# Mutations in a nanobody directed at a DNA packaging protein

The target was a DNA packaging protein from Moraxellaceae.

Target sequence: MISPEITLDEVKKSLAITHTANDDYILSLIPTAIQHVEDDIDRPLNDAICLTADGETKLPLRQAILMMVGTLYDQRTSQQVERIYDNPAYARLTAKYRRMGV

Starting nanobody, numbered sequentially rather than by an antibody scheme: DVQLVESGGGLVQPGGSLRLSCAYSGSGIYVFRVDWYRQAPGKERELVAGIHRNPGGGADSTNYADSVKGRFTISRDSAKNTVYLQMNSLKPEDTAVYYCNALIVVDRSARHYWGQGTQVTVSS

Modelled complex:
């Protein structure tokens, strides 16, 4: 069974971070960001609707995860988690995958 | 190498109990979350129960599908690198292959891993 993967390197590229000072912290945020995205769509990313035929996380959801890591990373110096929900790009990335009834 | 191995499945009469185990192993792994899924013949795989760590520390959080609340209990024994699913008051509709899935941080990445599954059959 093929497992989806989010790497520290792709997160750092997405956030334009070139130093290594926060690597362990950023790495710890990845599973937390995944949990947040799943909570927002009220389904696990392991649902078939969230996966490509090759078993990888579909690109819109991967981008949503990267945006969530960025939000959490910025939050360590401020309280801006709710700002991602003001971003229409995040809403568009996740809308197709949301479970009905929320 | 990361491995998940389920065990504890079998044949049981309605009203009986089973305890499933999901043993995980691997060098340098951080197991953030373990979920149990099940798949009955002709049906889609469904989430049954999950347990995950909290970033700020403290006790793990758990969640359950409505169909198993009050009958199933998920727990983790980190010293044994194992997550358990205690299944009580089993019903014929609980018959399925049960899979564990873990969200693991290893090799500077986070990824999902699946076990091979263990059969649970509830039948008189």
């Amino acid at each position: 069974m093929i497992s989806p993967e989010i790497t520290l390197d792709e997160v750092k590229k997405s956030l334009a971070i070139t130093h290594t000072a926060n690597d362990d912290y950023i790495l710890s945020l990845i599973p937390t960001a995944i949990q947040h995205v799943e909570d927002d769509i009220d389904r696990p990313l392991n649902d078939a609707i969230c996966l490509t035929a090759d078993g990888e996380t579909k690109l819109p959801l991967r981008q949503a995860i990267l945006m969530m890591v960025g939000t959490l990373y910025d939050q360590r110096t401020s309280q801006q988690v709710e700002r991602i929900y003001d971003n229409p790009a995040y809403a568009r990335l996740t809308a197709k995958y949301r479970r009905m009834g929320v | 190498d990361v491995q998940l191995v389920e065990s504890g499945g079998g044949l049981v009469q309605p009203g009986g109990s089973l305890r499933l185990s999901c043993a995980y192993s691997g060098s340098g792994i951080y197991v953030f979350r373990v979920d149990w899924y099940r798949q009955a013949p002709g049906k889609e795989r469904e989430l049954v129960a999950g347990i995950h760590r909290n970033p700020g520390g403290g006790a793990d959080s758990t969640n359950y599908a409505d169909s198993v609340k009050g009958r199933f209990t998920i727990s983790r024994d980190s010293a044994k690198n194992t997550v358990y699913l205690q299944m009580n008051s089993l019903k014929p509709e609980d018959t399925a292959v049960y899979y564990c899935n873990a969200l693991i941080v290893v090799d500077r990445s986070a990824r999902h891993y699946w076990g091979q599954g263990t059969q649970v059959t509830v039948s008189s």

All structures and binding outcomes described here were predicted by computation, and none was measured in an assay.

Step 1. The starting design served as the reference and received tyrosine in place of Phe32, a CDR1 residue that lay against the target's Pro31 and Gln35. The variant was predicted to bind far less strongly. It could not be placed on the target with confidence, so no contacts explained why an added hydroxyl group cost so much in this setting.

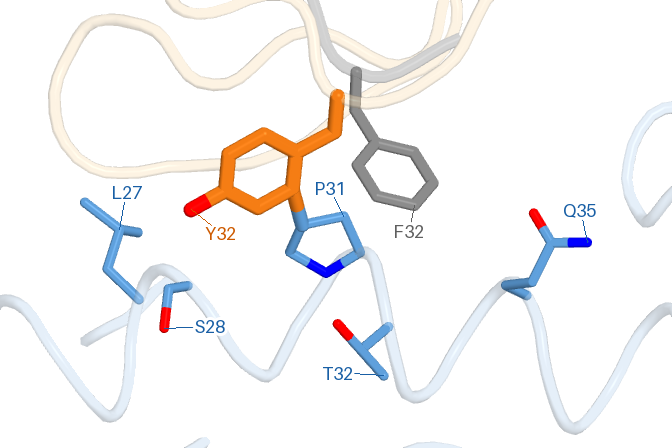
Tyrosine (orange) in place of the binder's Phe32 (gray), with target residues including Pro31, Thr32 and Gln35 (blue). Each close-up shows one of several predicted models, with close polar atoms joined by dashes; the text goes by what most predictions agree on, which may be fewer bonds.

Step 2. CDR3 received histidine in place of Arg108 and threonine in place of Ser109. Arg108 had rested on the target's Leu8, hydrogen-bonded to it backbone to backbone and formed a salt bridge with Asp23; Ser109 had hydrogen-bonded to the target's Glu5 and touched Glu5 and Thr7. The expectation was that the pair greatly weakened binding. No reliable complex emerged. Histidine, shorter and mostly neutral, would be unlikely to keep the salt bridge, but either mutation could have been responsible.

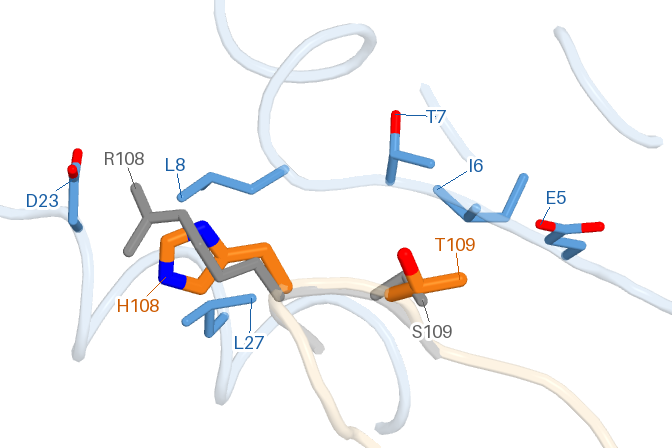
Histidine and threonine in place of the binder's Arg108 and Ser109, with the target's Glu5, Thr7, Leu8 and Asp23.

Step 3. Asparagine was put in place of His52, which had leaned from CDR2 onto the target's Gln35. As a variant of the reference, this was modelled as a much weaker binder. Its position on the target was uncertain. The smaller amide may have been a poor substitute for the flat surface of the histidine ring.

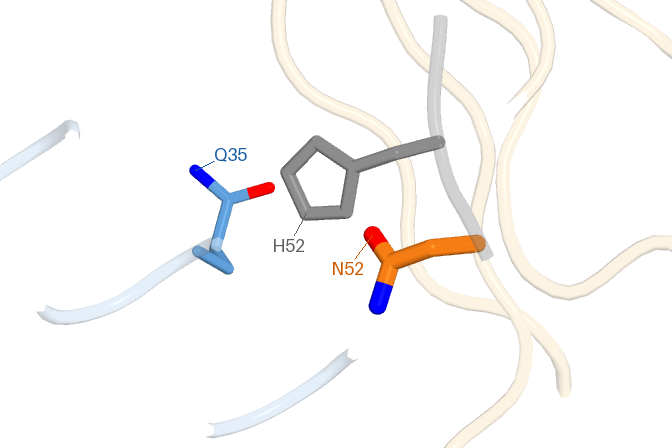
Asparagine in place of the binder's His52, with the target's Gln35.

Step 4. Isoleucine in place of Phe32 was combined with lysine in place of Arg111. The phenylalanine had covered the target's Pro31 and Gln35, while the CDR3 arginine had lain along the target's Ser3 and Glu5, pairing its charge with the latter. The variant probably bound far less strongly, according to the prediction. No dependable binding mode was found. Lysine kept the charge but lacked arginine's broad guanidinium group, and isoleucine lacked the ring; their effects could not be separated.

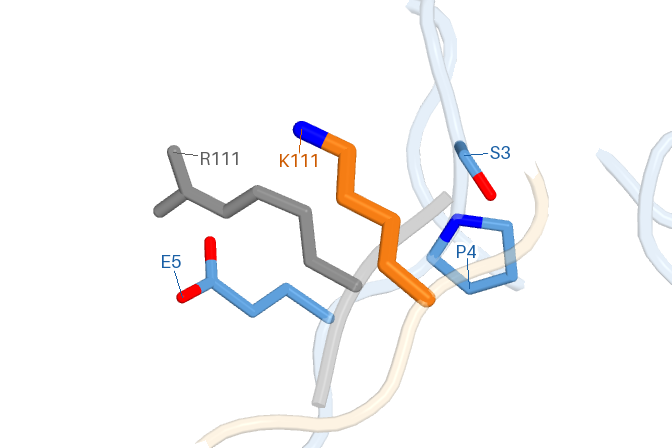
Lysine in place of the binder's Arg111, with the target's Ser3, Pro4 and Glu5.

Step 5. The same positions took lysine in place of Phe32 and leucine in place of Arg111, altering the partners of the target's Pro31 and Gln35, and of its Ser3 and Glu5. The calculation suggested that these mutations weakened binding. The nanobody sat differently, with its Lys32 forming salt bridges to the target's Asp39 and Asp40 and hydrogen bonds to His36 and Tyr85. The binder's Leu111 had no lasting contact. The new charge may have favored this acidic patch without making up for the original interface.

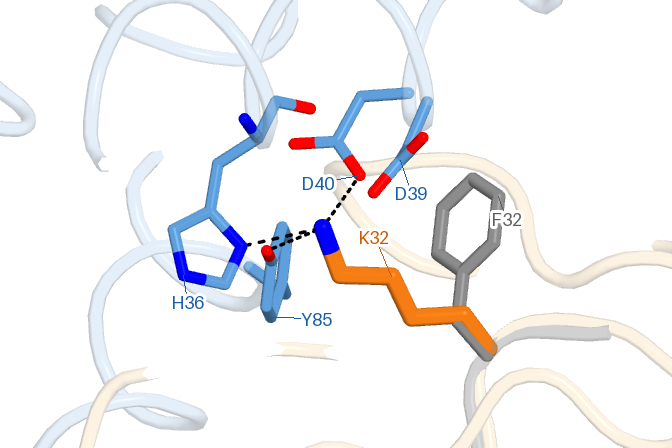
Lysine in place of the binder's Phe32, with the old binder overlaid on the new pose and the target's His36, Asp39, Asp40 and Tyr85.

Step 6. Tryptophan in place of Phe32 accompanied leucine in place of Arg108. The old ring had met the target's Pro31 and Gln35, and the arginine its Leu8 and Asp23. Relative to the reference, this was predicted to be a much weaker binder. The complex was poorly defined. Leucine could not form a salt bridge and tryptophan may have been too bulky, but neither was tested alone.

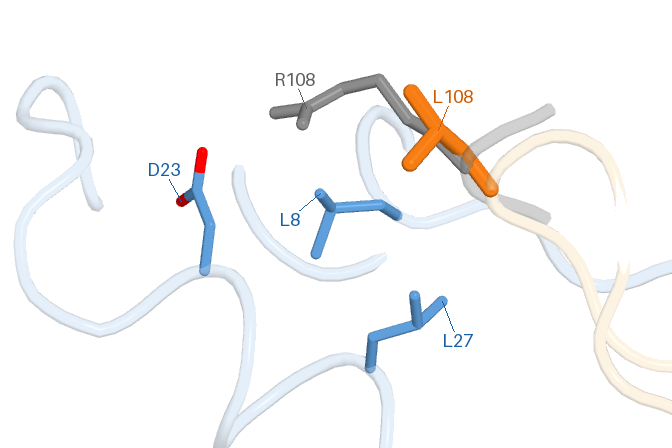
Leucine in place of the binder's Arg108, with the target's Leu8, Asp23 and Leu27.

Step 7. Leucine was introduced alone in place of Phe32, the binder's contact with the target's Pro31 and Gln35. The variant was computed to bind far less strongly. It had no trustworthy orientation on the target. Hydrophobicity alone seemed insufficient here, perhaps because a branched side chain lies against proline less well than an aromatic face does.

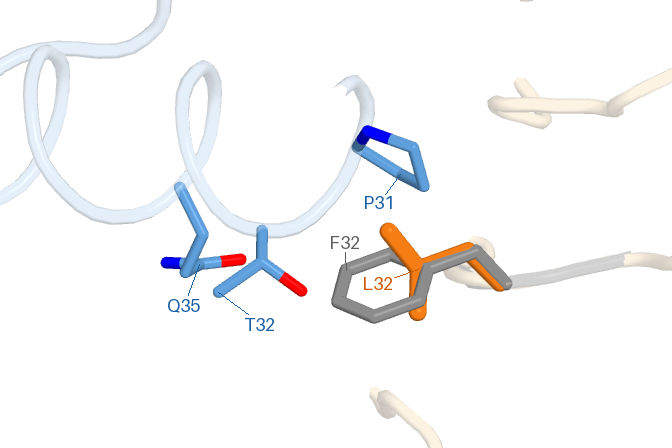
Leucine in place of the binder's Phe32, overlaid on the earlier pose, with the target's Pro31, Thr32 and Gln35.

Step 8. CDR3 received tryptophan in place of Val105, which had nestled against the target's Leu27 and Pro31. The mutation was expected to weaken binding severely. The variant could not be positioned reliably. A plausible reason was that the large indole did not fit where valine had met the target's helix.

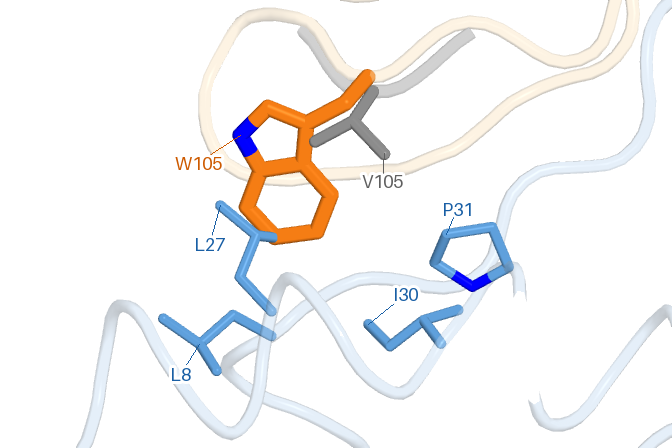
Tryptophan in place of the binder's Val105, overlaid on the earlier pose, with the target's Leu8, Leu27, Ile30 and Pro31.

Step 9. Methionine in place of Phe32 was paired with leucine in place of Pro55. The phenylalanine had touched the target's Pro31 and Gln35, and the CDR2 proline its Thr32. Compared with the reference, the modelled variant was a much weaker binder. Its contacts remained unresolved. Loss of the aromatic ring, a more flexible CDR2, or both might have contributed.

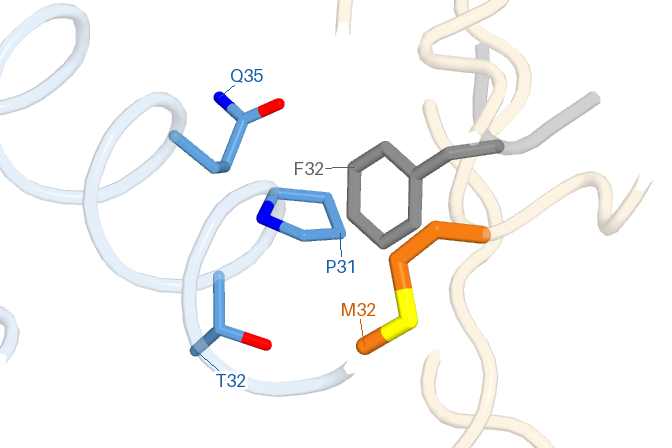
Methionine in place of the binder's Phe32, with the target's Pro31, Thr32 and Gln35.

Step 10. CDR1 took leucine in place of Phe32 and tyrosine in place of Arg33. Beside the ring's contact with the target's Pro31 and Gln35, the arginine had hydrogen-bonded to Gln35 and formed a salt bridge with Glu38. The variant was predicted to bind far less strongly. No convincing complex was obtained. The leucine had been damaging by itself in step 7, so the tyrosine's share was unknown.

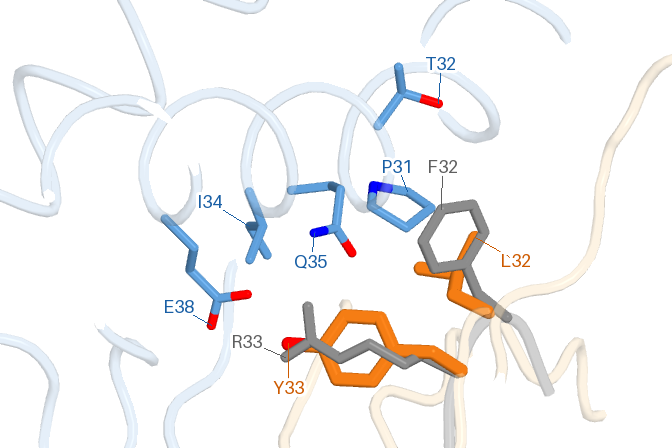
Leucine and tyrosine in place of the binder's Phe32 and Arg33, overlaid on the earlier pose, with the target's Pro31, Gln35 and Glu38.

Step 11. Asparagine was put in place of Ala110, a CDR3 residue that had hydrogen-bonded backbone to backbone with the target's Ile6 and touched its Ile30. The prediction was that this greatly weakened binding. The variant's placement was doubtful. With the backbone held against a target strand, a larger, polar side chain probably had little room beside the hydrophobic Ile30.

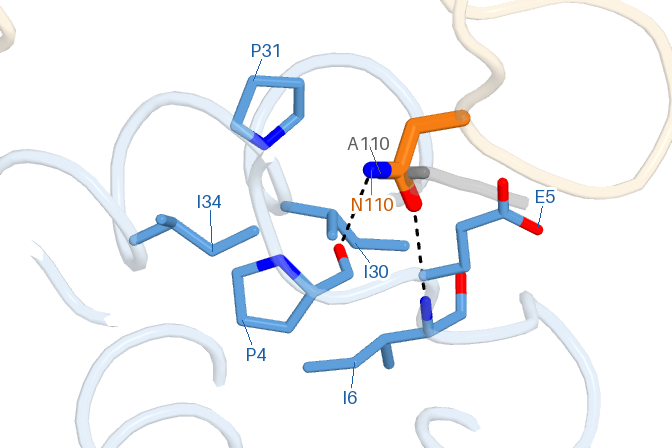
Asparagine in place of the binder's Ala110, with the target's Ile6, Ile30, Pro31 and Ile34.

Step 12. Aspartate in place of Arg53 in CDR2 was combined with glycine in place of Asp107 in CDR3. Neither original residue had touched the target consistently. As a variant of the reference, this was a stronger predicted binder, and it became the new reference. Asp53 still had no stable contact, and Gly107 only grazed the target's Leu27. Elsewhere, the binder's Tyr37 gained a hydrogen bond to the target's Asn46, while the binder's Arg108 gained a salt bridge to the target's Asp9 but approached the like-charged Lys12. The binder's Pro55 and His112 no longer rested on the target's Thr32 and Asn46, respectively. Glycine may have let CDR3 settle differently, although neither mutation could be credited alone.

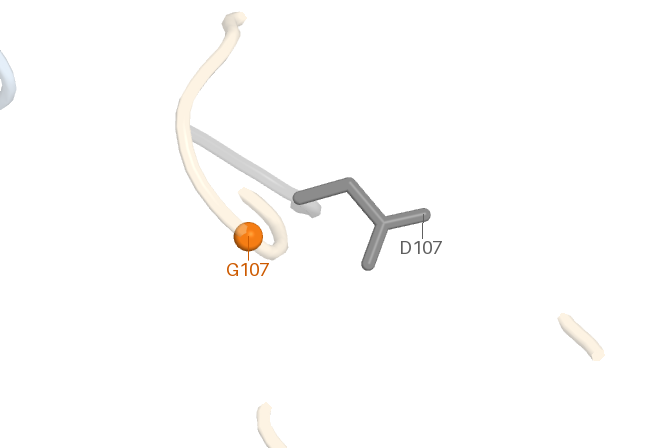
Glycine in place of the binder's Asp107, with no target residue near enough to be drawn.

Step 13. The reference, now carrying Asp53 and Gly107, received histidine in place of Arg33, the polar partner of the target's Gln35 and Glu38. The variant was expected to bind far less strongly. No well-defined complex resulted. Histidine probably lacked both the reach and the charge needed to engage Glu38.

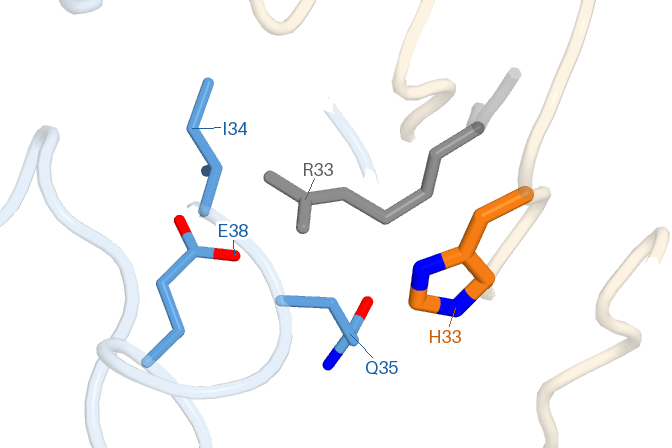
Histidine in place of the binder's Arg33, with the target's Ile34, Gln35 and Glu38.

Step 14. Threonine was introduced alone in place of Ser109, which had hydrogen-bonded to the target's Glu5 and lain against Glu5 and Thr7. The calculation suggested that this sharply weakened binding. The threonine still touched Glu5 but lost the hydrogen bond and the contact with Thr7. Its extra methyl group may have turned the hydroxyl away from the target strand.

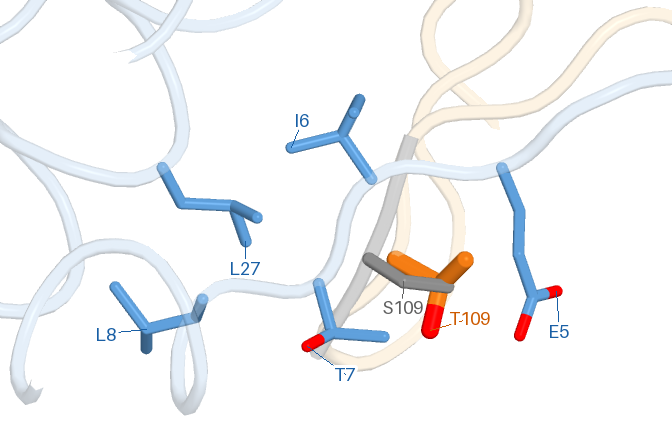
Threonine in place of the binder's Ser109, with the target's Glu5, Ile6 and Thr7.

Step 15. CDR3 received phenylalanine in place of His112, which in the reference had only backbone hydrogen bonds to the target's Ser3 and Pro4. Relative to that design, the variant was modelled as a stronger binder, and it became the reference. Phe112 kept backbone hydrogen bonds to both residues and also settled against the target's Pro4, Ile34 and Asn46, while the binder's Arg111 gained a hydrogen bond to the backbone of the target's Ser3. The nonpolar ring probably suited this largely hydrophobic patch better than an imidazole.

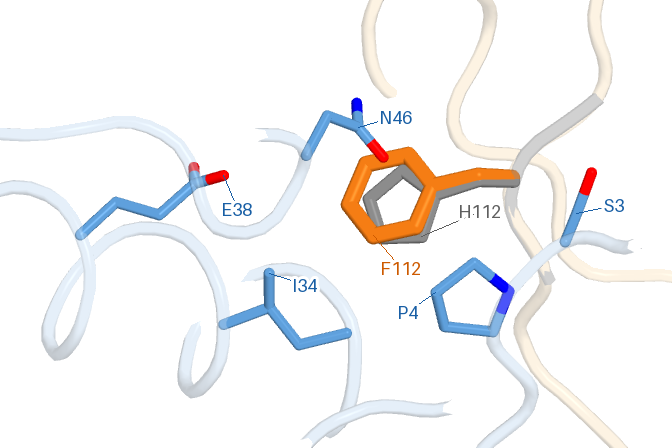
Phenylalanine in place of the binder's His112, with the target's Ser3, Pro4, Ile34 and Asn46.

Step 16. Tyrosine in place of Phe32 was combined with isoleucine in place of Val105. Both old residues had touched the target's Pro31, the former also Gln35 and the latter Leu27. The variant was predicted to bind about as strongly, and the reference was kept. Both new side chains retained those partners, and the binder's Tyr37, Leu47 and Ala110 gained packing against the target's Asn46, Pro44 and Pro31, respectively. The contrast with step 1 suggested that tolerance of tyrosine depended on the isoleucine or on the mutations already adopted; the contacts did not reveal which.

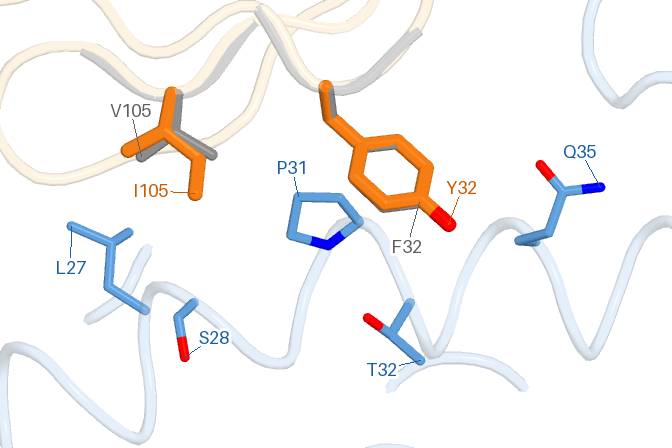
Tyrosine and isoleucine in place of the binder's Phe32 and Val105, with the target's Leu27, Pro31 and Gln35.

Step 17. Threonine in place of Gly107 accompanied histidine in place of Phe112. The glycine had brushed the target's Leu27, and the ring had covered its Pro4, Ile34 and Asn46. The expectation was that the pair greatly weakened binding. Thr107 likewise scarcely reached the target, while His112 kept the backbone hydrogen bonds but lost the packing. That loss agreed with step 15, although threonine might also have restricted the loop.

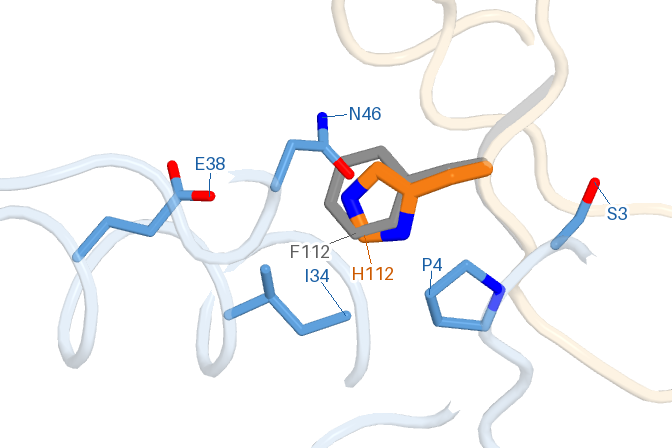
Histidine in place of the binder's Phe112, with the target's Ser3, Pro4, Ile34 and Asn46.

The best design overall was that of step 15, with aspartate in place of Arg53, glycine in place of Asp107 and phenylalanine in place of His112. It was predicted to bind far more strongly than the starting nanobody, through a confidently modelled interface.

Final sequence: DVQLVESGGGLVQPGGSLRLSCAYSGSGIYVFRVDWYRQAPGKERELVAGIHDNPGGGADSTNYADSVKGRFTISRDSAKNTVYLQMNSLKPEDTAVYYCNALIVVGRSARFYWGQGTQVTVSS

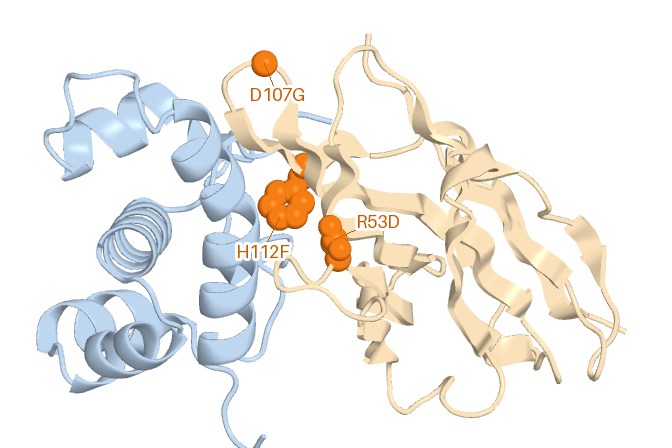
The whole final complex, with the target pale blue, the binder pale orange and the side chains that differ from the start as orange spheres.

The predictions favored a CDR3 that ran along the target's N-terminal segment, from Ser3 to Leu8, held by backbone hydrogen bonds from binder positions 108, 110 and 112. The preferred side chains were serine at 109 for the target's Glu5, a small nonpolar residue at 110 against its Ile30, and phenylalanine at 112 over its Pro4, Ile34 and Asn46. The binder's Arg108 paired with the target's Asp9 and Asp23, and its Arg111 with the target's Glu5, although neither arginine was mutated alone. The binder's Asp53 and Gly107 were favored as a pair despite making almost no contact.

Along the target helix from Leu27 to Glu38, the predictions favored an aromatic ring at binder position 32, most dependably phenylalanine, with arginine at 33, histidine at 52 and a modest aliphatic residue at 105. The binder's Leu103 also lay on this helix, and its Tyr37, Asn101 and Trp114 met the target's Asn46, but none of these was varied. The modelled outcomes argued against nonaromatic residues at 32, shorter replacements at 33 and 52, great bulk at 105, a larger polar group at 110, and even the added methyl of threonine at 109.